The target was a DUF4298 domain-containing protein from Pseudomonadota.

Target sequence: MLSEQRLQQIAKMENILNQAEALMAEMEALQEKWQALQPEMGELFEYYFNGDWREDYAAFDEGEIPAGTPCGVLSEDAVYNLVASQQGIAETWIELAEKVQK

Starting minibinder sequence: SVPEEIADIGFPLFRKARNEPDATPESIRAVVRRFVRVYNAYNGVIESEEEFEEVVDEAFELVEEALEEEERRRRQ

Modelled complex:
Amino acid sequence: MLSEQRLQQIAKMENILNQAEALMAEMEALQEKWQALQPEMGELFEYYFNGDWREDYAAFDEGEIPAGTPCGVLSEDAVYNLVASQQGIAETWIELAEKVQK
Amino acid sequence: SVPEEIADIGFPLFRKARNEPDATPESIRAVVRRFVRVYNAYNGVIESEEEFEEVVDEAFELVEEALEEEERRRRQ
Repeated sequence: MLSEQRLQQIAKMENILNQAEALMAEMEALQEKWQALQPEMGELFEYYFNGDWREDYAAFDEGEIPAGTPCGVLSEDAVYNLVASQQGIAETWIELAEKVQK
Repeated sequence: SVPEEIADIGFPLFRKARNEPDATPESIRAVVRRFVRVYNAYNGVIESEEEFEEVVDEAFELVEEALEEEERRRRQ
């Protein structure tokens, strides 16, 4: 029969394992979604940096887009914030990968 | 040119930053600098830290001029 202290340690490690496994499953699912969305995000970023976004923004700013048209993509900072957010997340993942792999 | 593209694409963002109540030339320059970093991470056209700082300086000058010109027109 194992001591109570050893059983308490086993219970603690089991709980950590369960939390870590749940987190890893969520991460894998989010990675898959992020990878799958990359081509469409790429189209959006090309539109912003190298496409017609600036011209469409000017039309929006001048009231040339019909009322009721969803155009949050033409806000001053939505696409920029998304690009910056993805870059920041990627930088953190690089740092995490380096820690895990030494 | 890269500074001109940055000033053009980012202008709506920079104007928004200018319109914040505690905006300063320094805070606007910081927004421009961050935009240049994001732009280059995507486009990869700035290859050295020296070139990066030159682009930031030049883009900021263009942005300041454009913001001042817009404000003068608004007063008319």

All structures and binding outcomes described here were predicted by computation, and none was measured in an experiment.

## Trial 1: positions 13 and 37

L13N+R37K underperformed the starting design in silico by a wide margin and was discarded. L13, in the binder's first helix, had rested against target D77 and Y80, whereas R37, in the second, had no stable partner. The variant could not be placed on the target with confidence. Replacing a hydrophobic contact with a small amide may have been responsible, although the two swaps could not be separated.

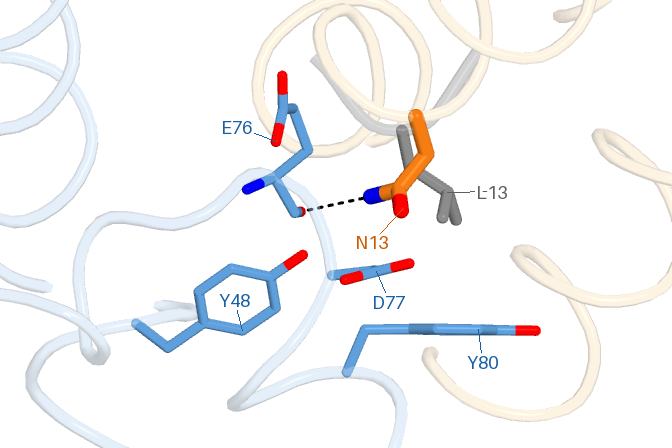
L13N near target Y48, E76, D77 and Y80, with the old side chain in gray, the new one in orange and target residues in blue. Only one of the repeated predictions is pictured each time, with dashes for its possible hydrogen bonds; the discussion ignores those that don't recur across predictions.

## Trial 2: positions 41 and 70

A41G+E70D was predicted to boost binding and became the best design so far. Binder position 41, in the second helix, only grazed target Q87 as either alanine or glycine. Position 70, in the third helix, made no lasting target contact with either acid. The contacts therefore did not explain the gain.

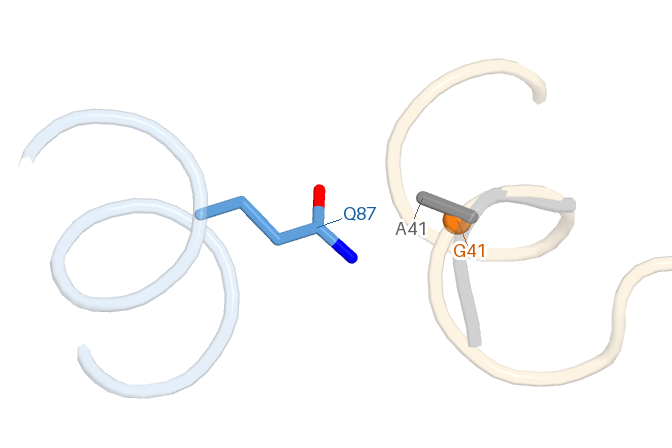
A41G beside target Q87.

## Trial 3: positions 38 and 39

V38P+Y39E was predicted to be severely damaging and was rejected. In the second helix, V38 had packed against target Y80, V83 and A84 and formed a backbone hydrogen bond to Q87, while Y39 lay against target F49. Proline retained none of these contacts, and glutamate hydrogen-bonded to Q87 instead. The binder shifted, making new contacts elsewhere but losing the packing of I9 and the salt bridge of D8. A helix-disrupting residue next to a new charge probably suited this hydrophobic surface poorly.

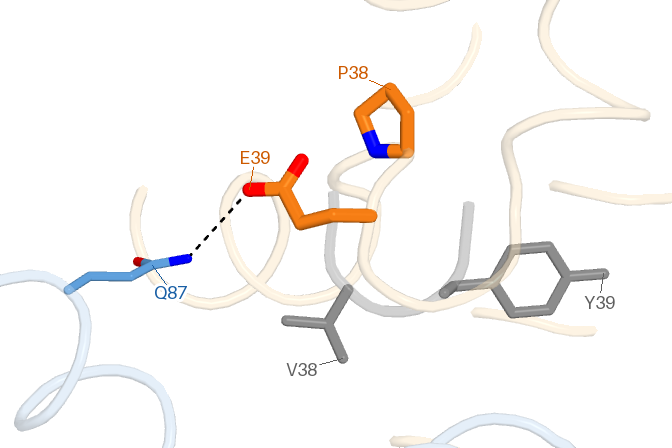
V38P+Y39E and target Q87, with the old binder superimposed on the new pose.

## Trial 4: positions 5 and 43

E5K+N43H outperformed the best design so far in silico and replaced it. Binder K5 brushed target N50, where glutamate had made no stable contact. H43 kept the asparagine's hydrogen bond to N50 and added packing against target F49. A ring able to do both may have helped, but so might the charge reversal at position 5.

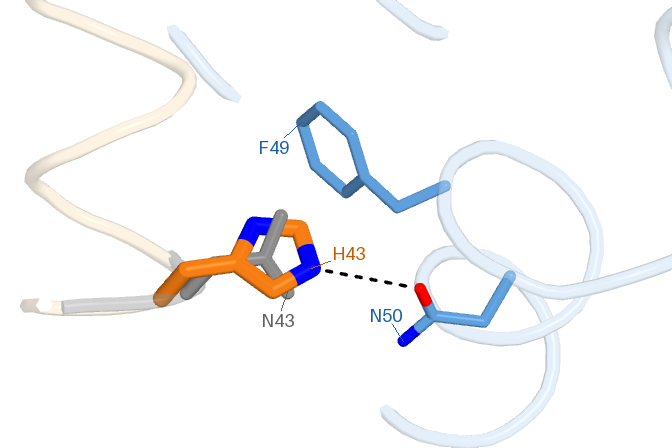
N43H with target F49 and N50.

## Trial 5: positions 8 and 13

D8E+L13F was predicted to diminish binding sharply and was not kept. Binder D8 had held target R54 through a salt bridge and a backbone hydrogen bond. The longer glutamate scarcely reached it, and binder P12 also lost its packing there. F13 touched target D77 as well as Y80. The R54 interaction may depend on the shorter acid, though the bulkier ring could also have unsettled the helix.

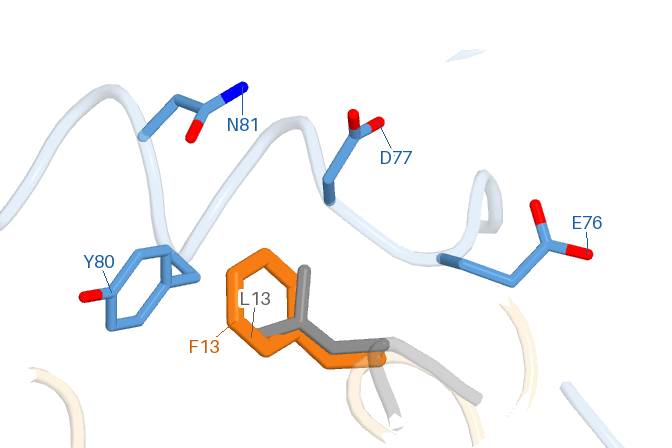
L13F among target E76, D77, Y80 and N81.

## Trial 6: positions 13 and 37

L13I+R37S was predicted to be tolerated, with no clear gain, so the best design so far stood. Isoleucine preserved the packing on target Y80 and added D77, while binder I9 lost contact with target Y48. Serine, like arginine, only skimmed target Q87. Position 13 thus appeared to accept another aliphatic residue of the same size.

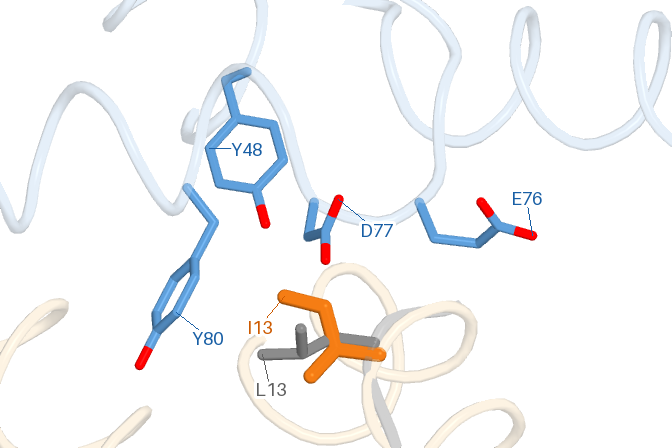
L13I near target Y48, E76, D77 and Y80.

## Trial 7: positions 6 and 43

I6V+H43L left predicted binding essentially unchanged and was not adopted. Neither residue at binder position 6 engaged the target steadily. Leucine gave up the histidine's packing on target F49 and its hydrogen bond to N50, keeping only a glancing contact with the latter. Those interactions seemed dispensable, which cautioned against crediting H43 alone for the gain in trial 4.

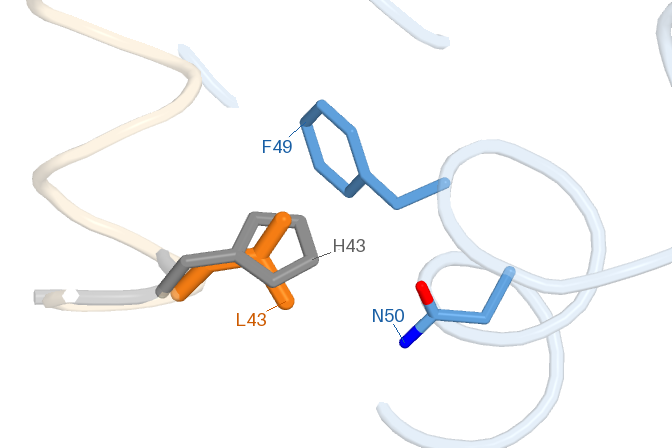
H43L beside target F49 and N50.

## Trial 8: positions 28 and 64

With I28V+E64M, the binder performed about as well in silico as the best design so far, which was retained. These positions, in the second and third helices, had no persistent target contacts before or after the swaps. A neutral result was consistent with their lying outside the interface.

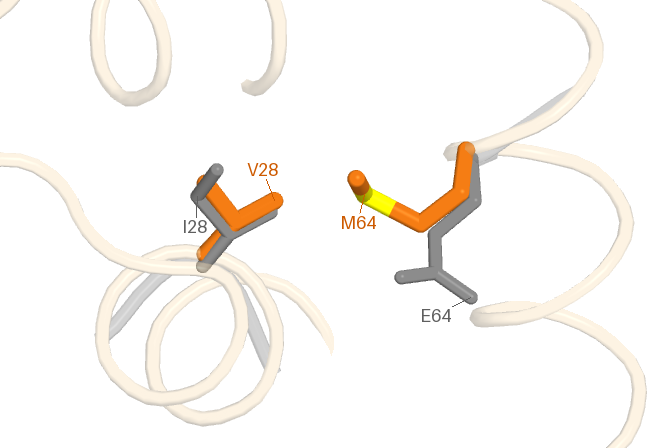
I28V+E64M, with no target residue close enough to be drawn.

## Trial 9: positions 11 and 34

F11D+R34Y underperformed heavily in silico and was dropped. Binder F11 had packed against target R54, and aspartate formed a salt bridge with it instead. However, binder R15 lost its bonds to target Y57 and D61 and lay near the like-charged R54. Y34 lightly touched target Y80 and A84, where arginine had grazed Y80. The new ion pair may have come at the expense of a more valuable polar network.

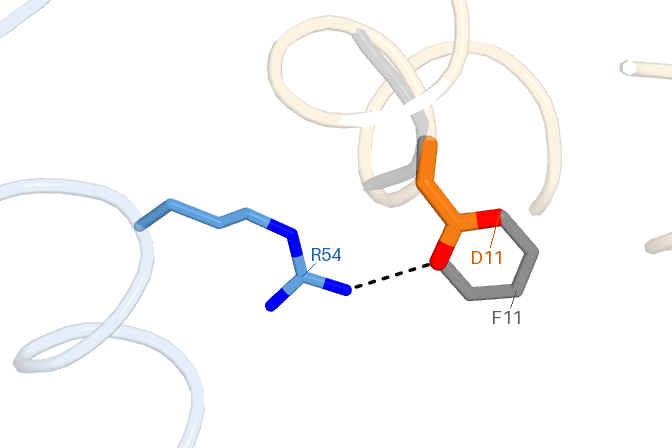
F11D with target R54.

## Trial 10: positions 5 and 35

The prediction for K5D+F35L was diminished binding, and the pair was set aside. Binder F35 had spanned target Y48 and Y80, but leucine reached only Y80. D5 lost the lysine's faint contact with target N50. In addition, binder I9 left Y48, and H43 lost both its partners. The smaller side chain at position 35 plausibly underfilled an aromatic patch, although the charge reversal may have contributed.

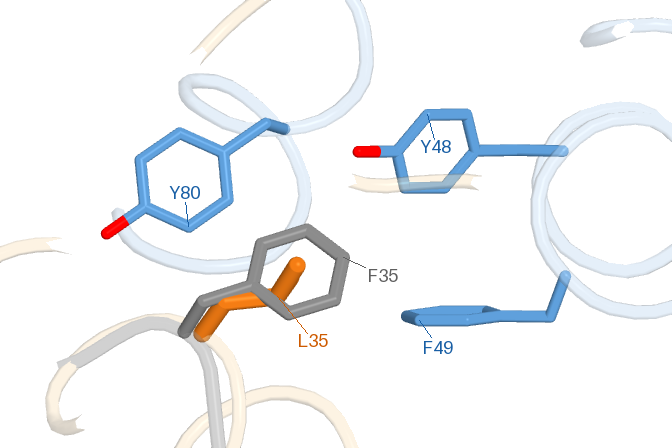
F35L among target Y48, F49 and Y80.

## Trial 11: positions 12 and 15

P12I+R15K was predicted to be damaging and was not carried forward. Isoleucine kept the proline's contacts with target W53, Y57 and E76, but not R54. Lysine reproduced neither the arginine's hydrogen bond to target Y57 nor its salt bridge with D61. Binder I9 gained contact with R54, but packing on target Y48 and the backbone bond from binder D8 were lost. Charge alone seemed insufficient at position 15, perhaps because arginine reaches farther and offers more hydrogen-bond donors.

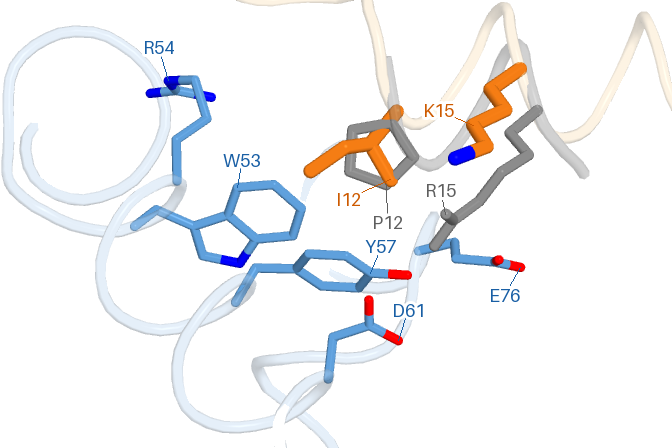
P12I+R15K with target W53, R54, Y57, D61 and E76.

## Trial 12: positions 12 and 38

A large loss of binding was predicted for P12E+V38I, which was rejected. I38 kept all the valine's contacts and added packing on target Q87. E12 still lay against target W53, Y57 and E76 but lost R54, and binder R15 again parted from Y57 and D61. Placing an acid among aromatic rings and beside E76 was the likelier cause, though crowding at position 38 could not be excluded.

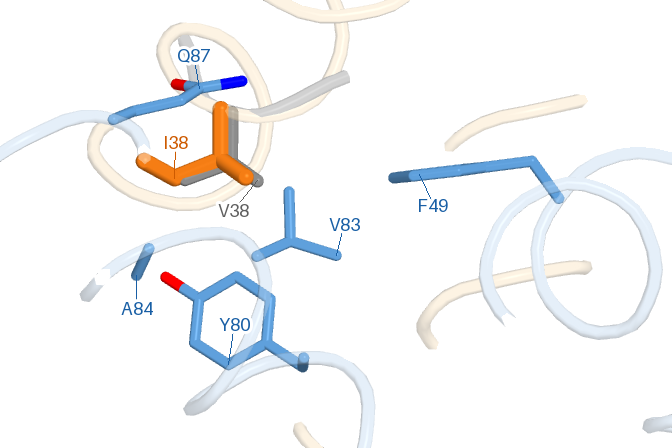
V38I among target F49, Y80, V83, A84 and Q87.

## Trial 13: positions 16 and 42

K16E+Y42F fell far short of the best design so far in silico and was discarded. Binder K16 had formed a salt bridge with D77 in a target loop, whereas glutamate sat against the like-charged E76. F42 preserved the tyrosine's packing on target F45, E46 and F49 but lacked the hydroxyl to bond with E46. Either change could have been costly, and new packing between binder D8 and target R54 did not compensate.

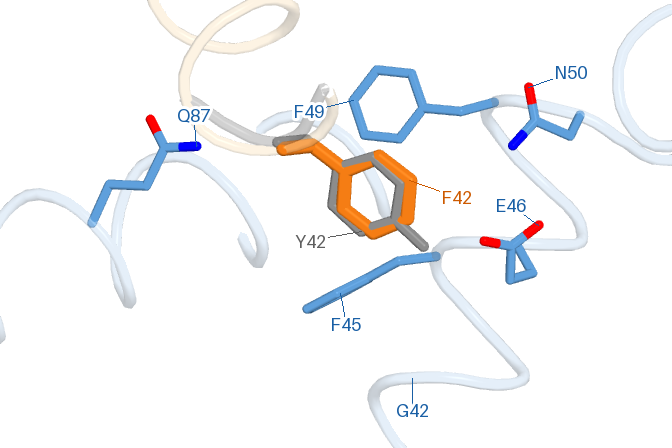
Y42F near target G42, F45, E46, F49, N50 and Q87.

## Trial 14: positions 34 and 74

R34V+R74Y was predicted to diminish binding and was not retained. Binder position 34 had only marginal contact with target Y80 before and after. R74, in the third helix, had formed a salt bridge with target D61 that tyrosine could not replace, and binder F35 also lost contact with target Y48. The result suggested that a positive charge near D61 was useful.

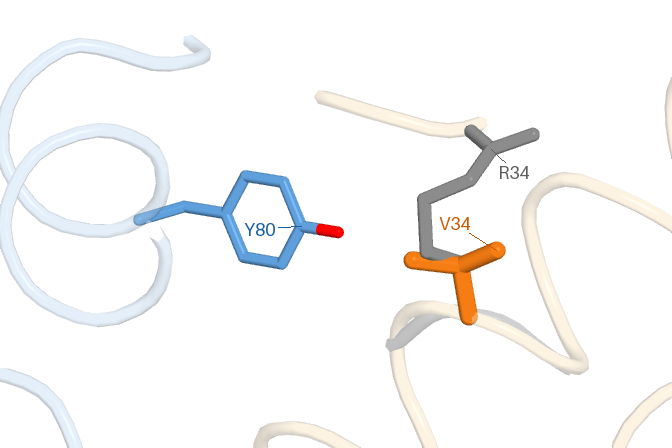
R34V beside target Y80.

## Trial 15: positions 16 and 42

In silico, K16H+Y42L underperformed markedly, leaving the best design so far in place. H16 exchanged the salt bridge with target D77 for packing and a hydrogen bond with E76. L42 still touched target F45 and F49 but lost E46 entirely. Binder K5 took over from H43 in bonding to target N50, and F35 gained contact with F49. As no like charges met at position 16, the loss pointed to the value of the original lysine, the tyrosine or both.

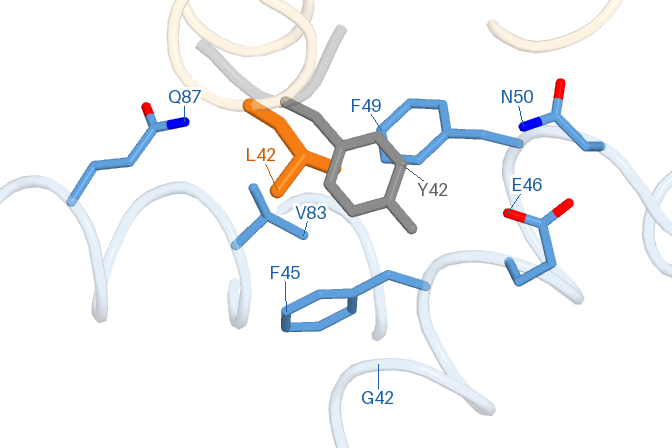
Y42L near target G42, F45, E46, F49, N50, V83 and Q87.

## Trial 16: positions 5 and 34

K5I+R34Y was predicted to be damaging and was likewise dropped. Binder Y34 packed on target Y80 more fully than arginine had, but I5 lost the light contact with target N50, and binder I9 slipped off target Y48. These small changes did not clearly account for the outcome.

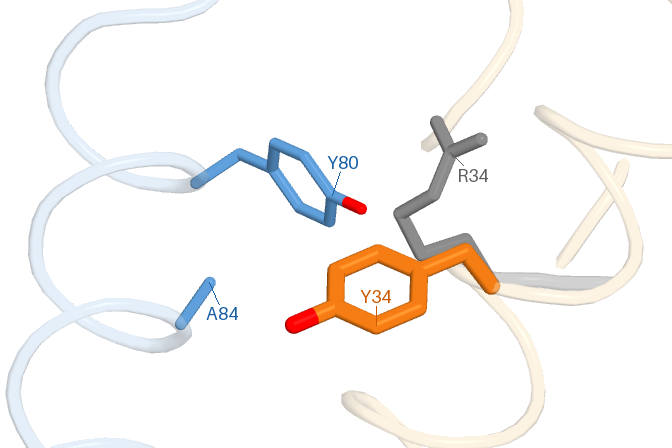
R34Y with target Y80 and A84.

## Trial 17: positions 11 and 42

F11K+Y42V was predicted to diminish binding greatly and was rejected. K11 lost the phenylalanine's packing on target R54, possibly through charge repulsion, and binder D8 and P12 also lost contacts with that arginine. V42 reached only target F49, giving up F45 and E46, while binder H43 no longer bonded to target N50. Both interface helices had apparently loosened their hold.

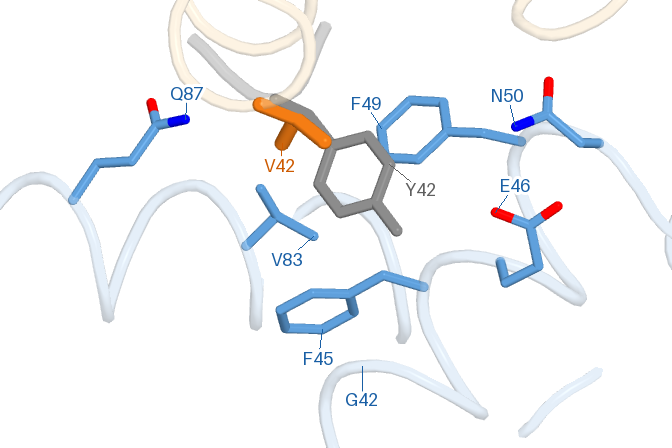
Y42V near target G42, F45, E46, F49, N50, V83 and Q87.

## Trial 18: positions 13 and 37

L13S+R37Q underperformed in silico and was not adopted. Serine traded the leucine's packing on target Y80 for hydrogen bonds to D77 and the backbone of E76. Binder Q37 remained at the fringe of target Q87, and H43 lost its bond to target N50. As in trial 1, a polar residue at position 13 seemed a poor substitute for an aliphatic one.

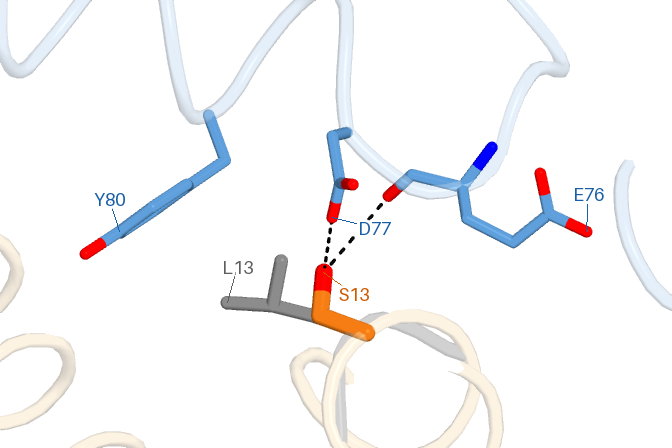
L13S with target E76, D77 and Y80.

## The final design and the target's preferences

The best design overall came from trial 4 and carried E5K+A41G+N43H+E70D. It far outperformed the starting design in silico, and its interface was predicted with confidence.

Final sequence: SVPEKIADIGFPLFRKARNEPDATPESIRAVVRRFVRVYNGYHGVIESEEEFEEVVDEAFELVEEALEEDERRRRQ

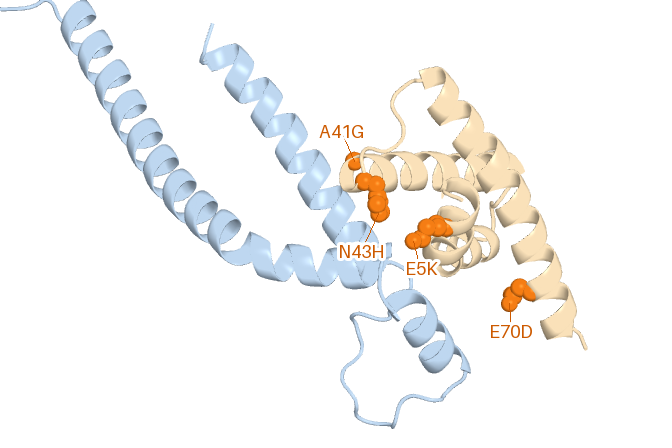
The final complex, with the target in pale blue, the binder in pale orange and side chains that differ from the start as orange spheres.

Because the swaps were paired, preferences at single positions remained inferences. The predictions favored a hydrophobic center, with binder I9, F35, Y39 and Y42 covering target F45, Y48, F49 and Y80, and V38 against Y80, V83 and A84. They favored a leucine-sized aliphatic residue at position 13, an aromatic ring at 35 and a tyrosine at 42, able both to pack and to hydrogen-bond with target E46. Binder F11 suited target R54, and P12 the surface around W53 and Y57.

Around this center, the predictions favored specific charge pairs: binder D8 with target R54, R15 and R74 with D61, and K16 with D77. Lysine at position 5 and arginine at 34 were also worth keeping despite their slight contacts, whereas positions 6, 28, 37, 43 and 64 appeared more permissive.

The predictions argued against proline in the second helix's binding face, charges at positions 11, 12 or 39, polar or bulky residues at 13, smaller side chains at 35 or 42, and an acid facing the target's E76–D77 loop. Even conservative swaps at positions 8 and 15 coincided with the loss of salt bridges, and new contacts did not make up for disturbing these established ones.